The starting design was a 75-residue minibinder that lay with helices 2 and 3 against its target, the non-structural maintenance of chromosomes element 1 homolog from Psyllidae.

Target sequence: MDWTNNHRFFMQYIISHRLIDKTKLEKVHEKIFGENQDLQRTLDSIDTKIPKLGLRFVQKNCESDGSVYYILIPLWYQDSVVSLNAYSEPQLNMFKSIVHKIIEEGEISVAECLHLGGEKLSLKEANDTLVGFIEANYFLRIDDHIRLSILGIHELEPYFKKYFSELLKQCNLCKSGVFYGTSCECGQYYHGYCLQRYRTAGGSDTCPSCS

Starting design: MEMSEREDEEIDKLIEEFKKIFKEAGFNPTFQFFIKFKFEDYAKEAKKSGSEEEVKKILEKMRELVKALEELLAA

The two are predicted to dock like this:
């Protein structure tokens, strides 16, 4: 398959946004390539090119609503944490504190994030640091609250396993980490979209582990 | 063992070529840092290495990154 200027435009869009919902990606692809071009063939071509840059472009479900996204993330586990080396020790401590609260409670207010800057960061420095985390796509802001982005979840999964292993929850159906799922009284955790798939495939409405 | 001055110059030239291509791409900030840090980490490793064979391997990786980035994005 030839690599054309249309592929370069599409790839520049992907690199610029890194986190793209499926509907938007399809529309951008259609605008660049036309209606009769297969998105998957283009994605396959991309998969031949980007591993040399240490990257992969993969499909993931949003935990909150099951919607499908494509994300550009590191190919290697060790590369997934290299981005954090950009930050000072006080900034990393703030990041860890925010992550700790998000893992426990699902989200955290912007005001509480700024207080987690501690004494080592001024309020202005803490705000600039938080804005930087959001711009880096580790977190997303919804109104006055912060949660993990789907990119933050998947790019930083090895970091979370190293520093927060005791707090991380695993979906009993797919065995991947779950941040914004549901729990059963039996103590099992599930992605909402995994439960939906299970029930649609003929599973009961009760917890799969309890059945 | 110290890296030769000729290899140090090649590392610097590759860094400059990388910056030119990278500047023109308009990357997302996290991606910009990731690719830049990875490339600079190779450069640091090459300058720190005591083995000419290891330096040559690292230079090849750096050349492959620059070529891959150029092929991916350059018109």
């Amino acid at each position: 398959m030839d690599w054309t200027n249309n592929h370069r435009f599409f790839m520049q869009y992907i690199i610029s946004h890194r986190l793209i919902d499926k509907t938007k990606l399809e529309k951008v692809h259609e605008k660049i390539f036309g209606e009769n071009q297969d998105l998957q063939r283009t994605l396959d071509s991309i998969d031949t090119k980007i591993p040399k840059l240490g990257l992969r472009f993969v499909q993931k479900n949003c935990e909150s609503d099951g919607s499908v996204y494509y994300i550009l993330i590191p190919l290697w586990y060790q590369d997934s944490v290299v981005s954090l080396n950009a930050y000072s020790e006080p900034q990393l401590n703030m990041f860890k504190s925010i992550v700790h609260k998000i893992i426990e409670e699902g989200e955290i207010s912007v005001a509480e994030c700024l207080h987690l800057g501690g004494e080592k960061l001024s309020l202005k420095e803490a705000n600039d640091t938080l804005v930087g985390f959001i711009e880096a796509n580790y977190f997303l802001r919804i109104d006055d609250h912060i949660r993990l982005s789907i990119l933050g979840i998947h790019e930083l999964e090895p970091y979370f396993k190293k520093y927060f292993s005791e707090l991380l929850k695993q979906c009993n159906l797919c065995k991947s980490g779950v941040f914004y799922g549901t729990s059963c009284e039996c103590g099992q955790y599930y992605h909402g979209y995994c439960l939906q798939r299970y029930r649609t495939a003929g599973g009961s409405d009760t917890c799969p582990s309890c059945s | 063992m110290e890296m030769s001055e000729r290899e140090d110059e090649e590392i610097d030239k590759l860094i400059e070529e990388f910056k030119k291509i990278f500047k023109e791409a308009g990357f997302n900030p996290t991606f910009q840092f990731f690719i830049k840090f990875k490339f600079e980490d190779y450069a640091k490793e090459a300058k720190k290495s005591g083995s000419e064979e290891e330096v040559k391997k690292i230079l090849e990786k750096m050349r492959e990154l620059v070529k891959a980035l150029e092929e991916l994005l350059a018109a």

All structures and binding effects here were computed, not measured, and may be mistaken.

On binder helix 2, F31 and F34 covered a hydrophobic surface including target I15, L55 and V82, while K38 formed a salt bridge with target D79. On helix 3, L65, A68, L69 and L72 gathered around target L53.

## Mutant 1

K38Y/A68D/L73D was predicted to make the design bind worse. No reliable pose emerged. Binder Y38 could not preserve the salt bridge to target D79, and the aspartates put charge where the binder had touched hydrophobic target L53 and I15. Any of these might have hurt.

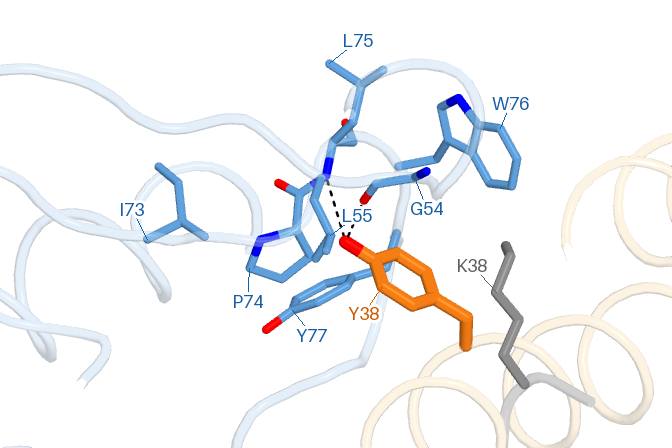
K38Y near target P74, L75 and W76, with the old side chain gray, the new one orange and target residues blue. Throughout, dashed lines are the polar contacts of just the one model drawn; the text goes by what most predictions agree on, which may be fewer bonds.

## Mutant 2

I35A/A74P kept predicted affinity at about the starting level and was not retained. Binder A35 lost isoleucine's faint contact with target L53 and L55. P74, lacking a backbone NH, rested against target Q12 instead of hydrogen-bonding to R8. The pose shifted, and gains and losses along helix 3 may have cancelled.

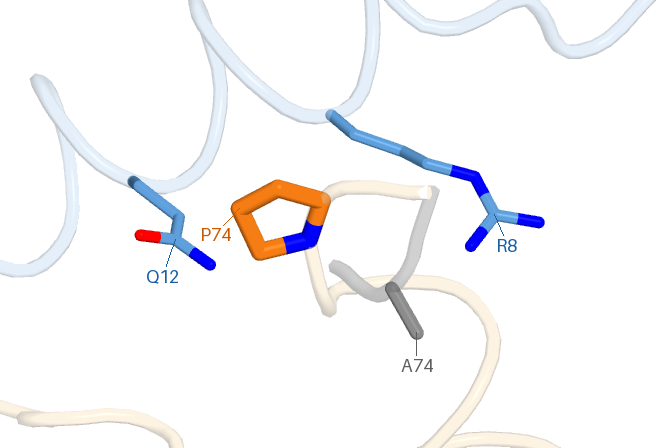
A74P beside target R8 and Q12.

## Mutant 3

Predicted affinity for F34Y/E64D was improved, making this the working design. With its added hydroxyl, the binder's ring at position 34 exchanged target L55, D79 and V82 for P74. Position 64 made no stable contact either way, but binder E71 gained salt bridges to target K49 and K52. Neither mutation was tested alone.

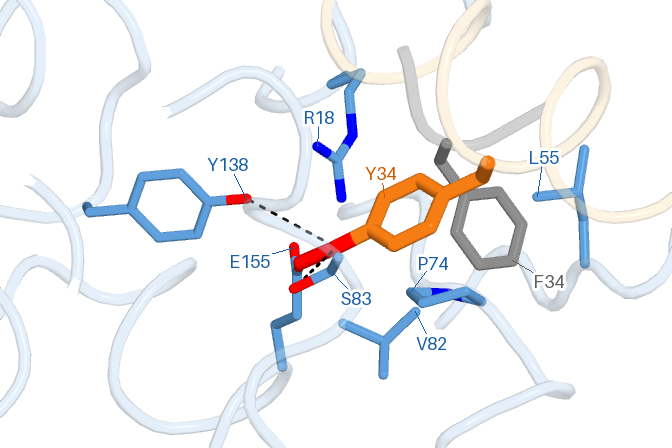
F34Y among target L55, P74, V82, S83 and E155.

## Mutant 4

Given E71Q/L72F, binding was expected to diminish. The mutant could not be placed reliably. Binder Q71 lacked the charge that had paired with target K49 and K52, and F72 may have been too bulky for leucine's place against target W3, K49 and L53. Their effects could not be separated.

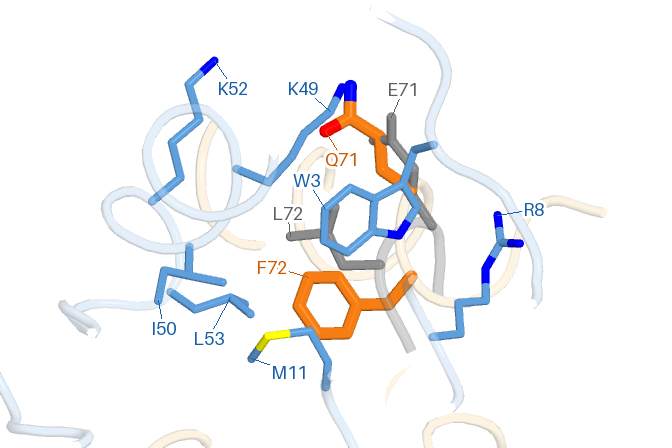
E71Q/L72F near target W3, K49, K52 and L53.

## Mutant 5

Against the working design, F27H lost on predicted affinity. Neither ring held a steady target contact from this binder loop. Elsewhere, binder E71 traded its salt bridge with target K49 for a backbone hydrogen bond to W3, which did not clearly explain the decline.

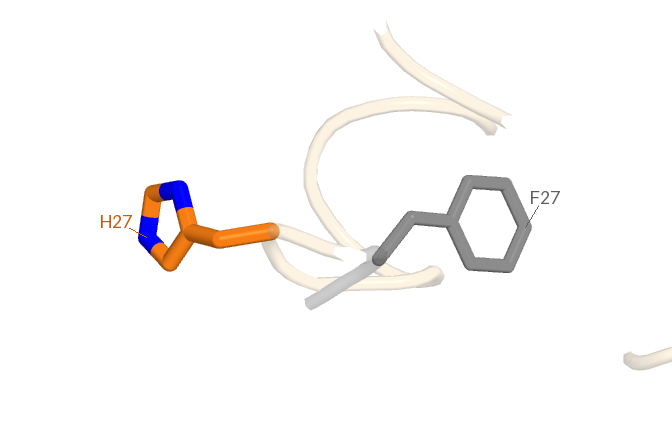
F27H, with the old binder laid onto the new pose and no target residue close enough to draw.

## Mutant 6

With L65S, the design was predicted to bind worse. The helix 3 leucine had rested against target L53 and W76, whereas serine hydrogen-bonded to the backbone of target K52. Binder E71 also lost its salt bridges. A small polar group probably could not replace leucine's hydrophobic packing.

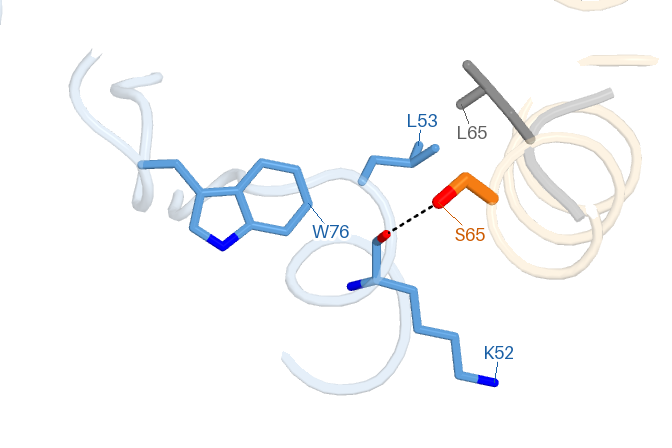
L65S beside target K52, L53 and W76.

## Mutant 7

Relative to the working design, L72K sharply lowered predicted affinity. No dependable pose was found. Binder L72 had nestled against target W3, K49 and L53, so lysine probably brought positive charge into a largely nonpolar site already bordered by a lysine.

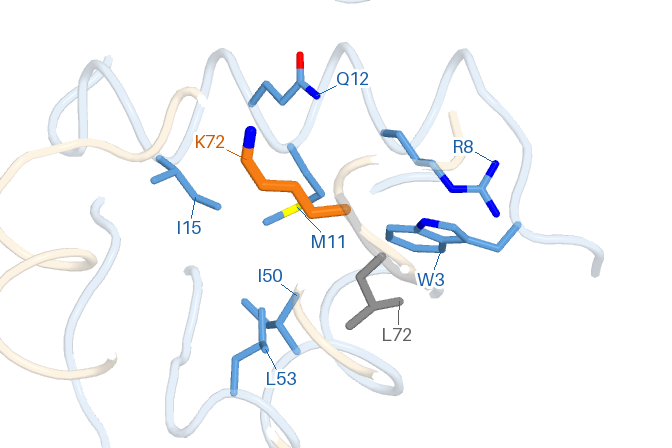
L72K laid onto the earlier design's pose, near target W3, M11, I50 and L53.

## Mutant 8

Predicted affinity for I35L was essentially unaltered, and the working design kept I35. That helix 2 residue only grazed target L53, and its isomer made no lasting contact. Binder E71 lost its salt bridge to target K49, suggesting that this pairing was dispensable.

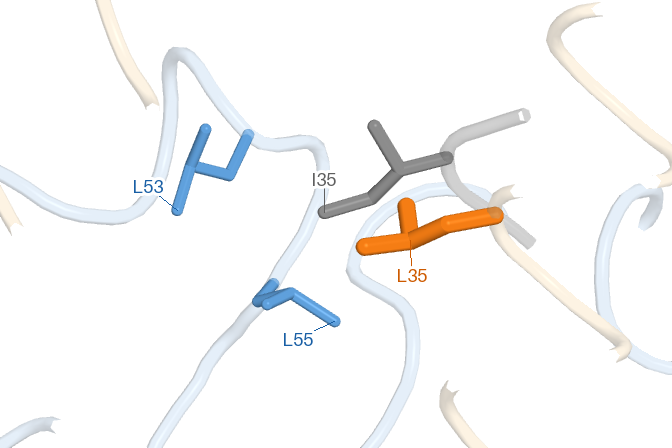
I35L near target L53 and L55.

## Mutant 9

Given G26S/L69F/E71Q, weaker binding was expected. Binder position 26 still had no steady contact, and F69 touched target L53 as leucine had. Q71 kept the backbone hydrogen bond to target R8 but lost the salt bridges to K49 and K52. Both mutants containing E71Q fared worse, though neither isolated it.

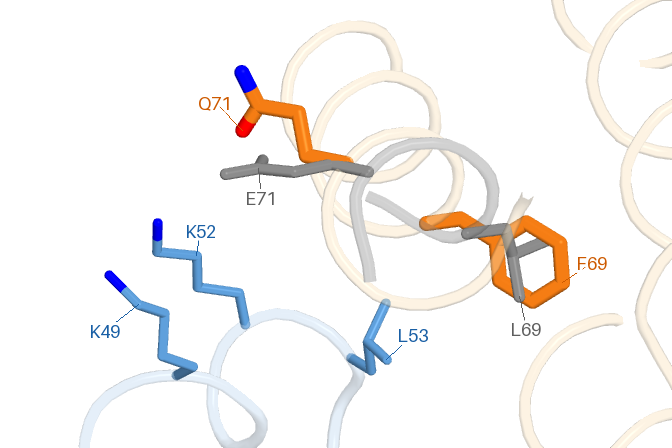
L69F/E71Q beside target K49, K52 and L53.

## Mutant 10

F33Q/Y34K lost to the working design on predicted affinity. The helix 2 rings had lain against the target, F33 on N85 and A86, and Y34 on P74. Flexible polar replacements may have sacrificed that packing, although there was no trustworthy pose to inspect.

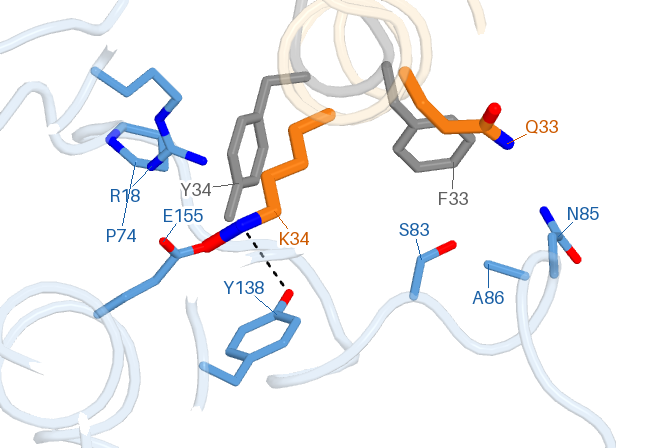
F33Q/Y34K near target P74, N85, A86 and E155.

## Mutant 11

With F31I/F33L/E71L, the design was predicted to bind far better, and it became the working design. Binder I31 kept target I15 and L55 and added target R18 and L72. Position 33 moved from target N85 and A86 to V82 and S83. L71 gave up glutamate's polar contacts to lean on target W3 and K49, a reminder that lysine also offers a nonpolar stem.

Binder N28 gained a backbone hydrogen bond with target I15, and binder Y34 bonded to the backbone of target S80. The aliphatic residues may together have seated the helices more snugly, but none could be credited alone.

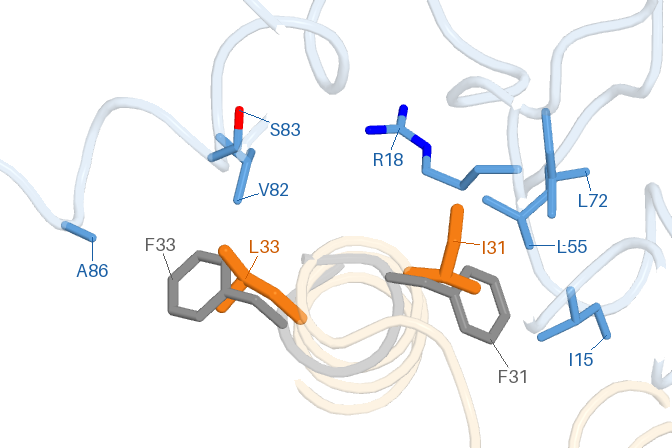
F31I/F33L among target I15, R18, L55, L72, V82 and S83.

## Mutant 12

From this new baseline, I31F/I35F lowered predicted affinity. Binder F31 touched the same residues as isoleucine, while F35 kept target L53 and exchanged L55 for W76. The pose shifted: binder Y34 found new hydrogen bonds, but N28 lost its bond to target I15, and N28 and T30 left target R18. The larger rings may have displaced helix 2.

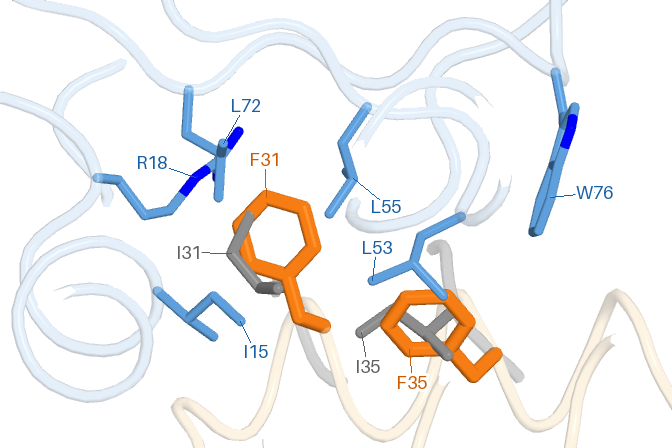
I31F/I35F among target I15, R18, L53, L55 and W76.

## Mutant 13

Predicted affinity for L65M was compromised. Methionine still touched target L53, but binder Y34 lost its packing against target L55 and its hydrogen bonds to S80 and S83. Taken with L65S, this suggested that leucine's branched shape mattered as well as its hydrophobicity.

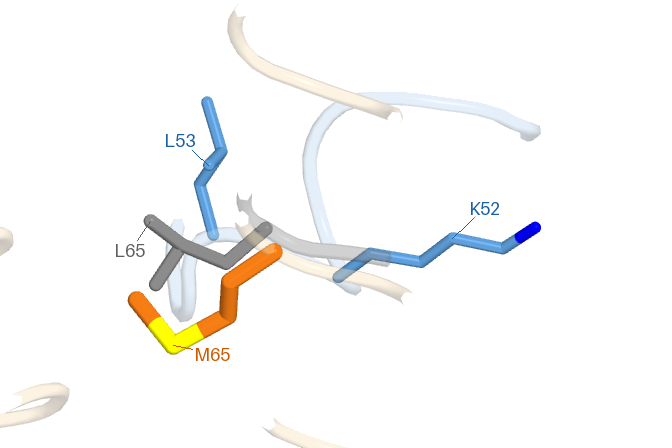
L65M beside target K52 and L53.

## Mutant 14

Given F37L/Y42K/L73G, binding was expected to be greatly diminished. The pose was too uncertain to show why. Binder F37 had covered target D79 and V82, whereas Y42 had only brushed target W76, and L73 target R8 and Q12. Lost aromatic packing, or glycine loosening helix 3, could have contributed.

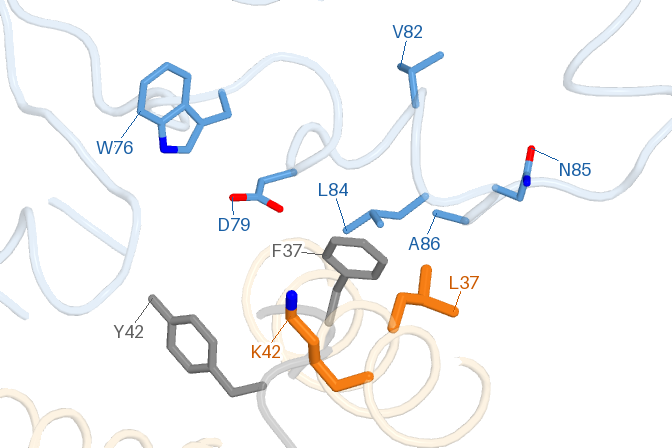
F37L/Y42K near target W76, D79 and V82.

## Mutant 15

Against the working design, G26K won on predicted affinity and was kept. This binder loop position only skimmed target S16, whether as flexible glycine or charged lysine, so the contacts did not explain the gain.

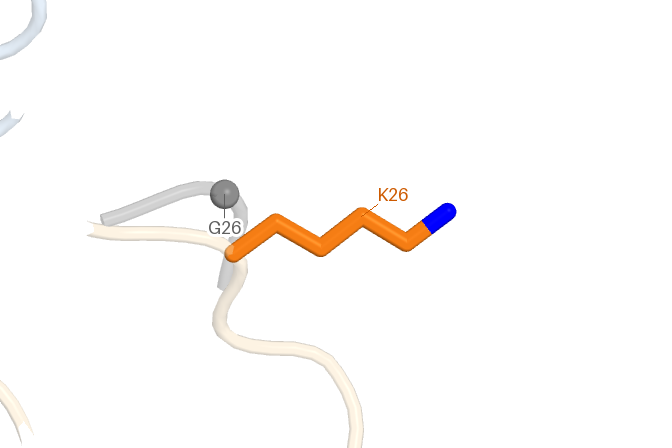
G26K, with no target residue close enough to draw.

## What the predictions favored

The best design carried G26K/F31I/F33L/Y34 in its loop and helix 2, the tyrosine coming from F34Y, and E64D/E71L in helix 3. It was predicted to bind far better than the start, with a confidently modelled interface.

Final design: MEMSEREDEEIDKLIEEFKKIFKEAKFNPTIQLYIKFKFEDYAKEAKKSGSEEEVKKILEKMRDLVKALELLLAA

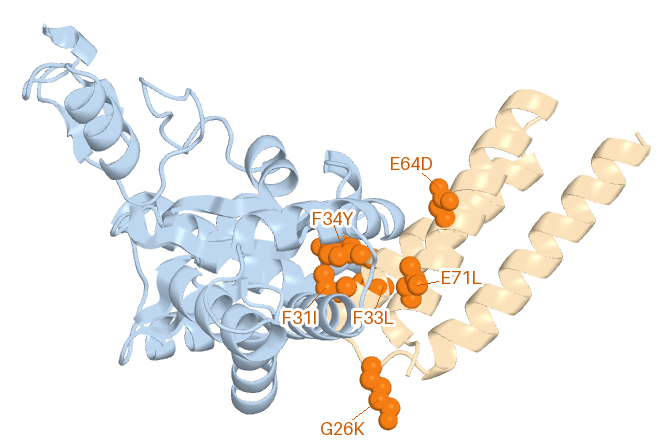
The final complex, with the target pale blue, the binder pale orange and side chains that differ from the start as orange spheres.

On binder helix 2, the predictions favored aliphatic side chains: I31 against target I15, L55 and L72, L33 against target S83, and I35 against target L53 and L55. Binder Y34 combined ring packing on target P74 with hydrogen bonds to S80, S83 and E155. Aromatic F37 and positive K38 met target D79. In the preceding loop, N28 bonded to the backbone of target I15, and lysine was preferred to glycine at position 26.

On helix 3, they favored leucines: L65 on target L53, L71 on target W3 and K49, and L72 on target M11, Q12 and I15.

The clearest binder changes to avoid were lysine at 72, serine or methionine at 65, and histidine at 27. Phenylalanines at 31 and 35, flexible polar residues at 33 and 34, and especially F37L/Y42K/L73G were also disfavored, though tested only in combination.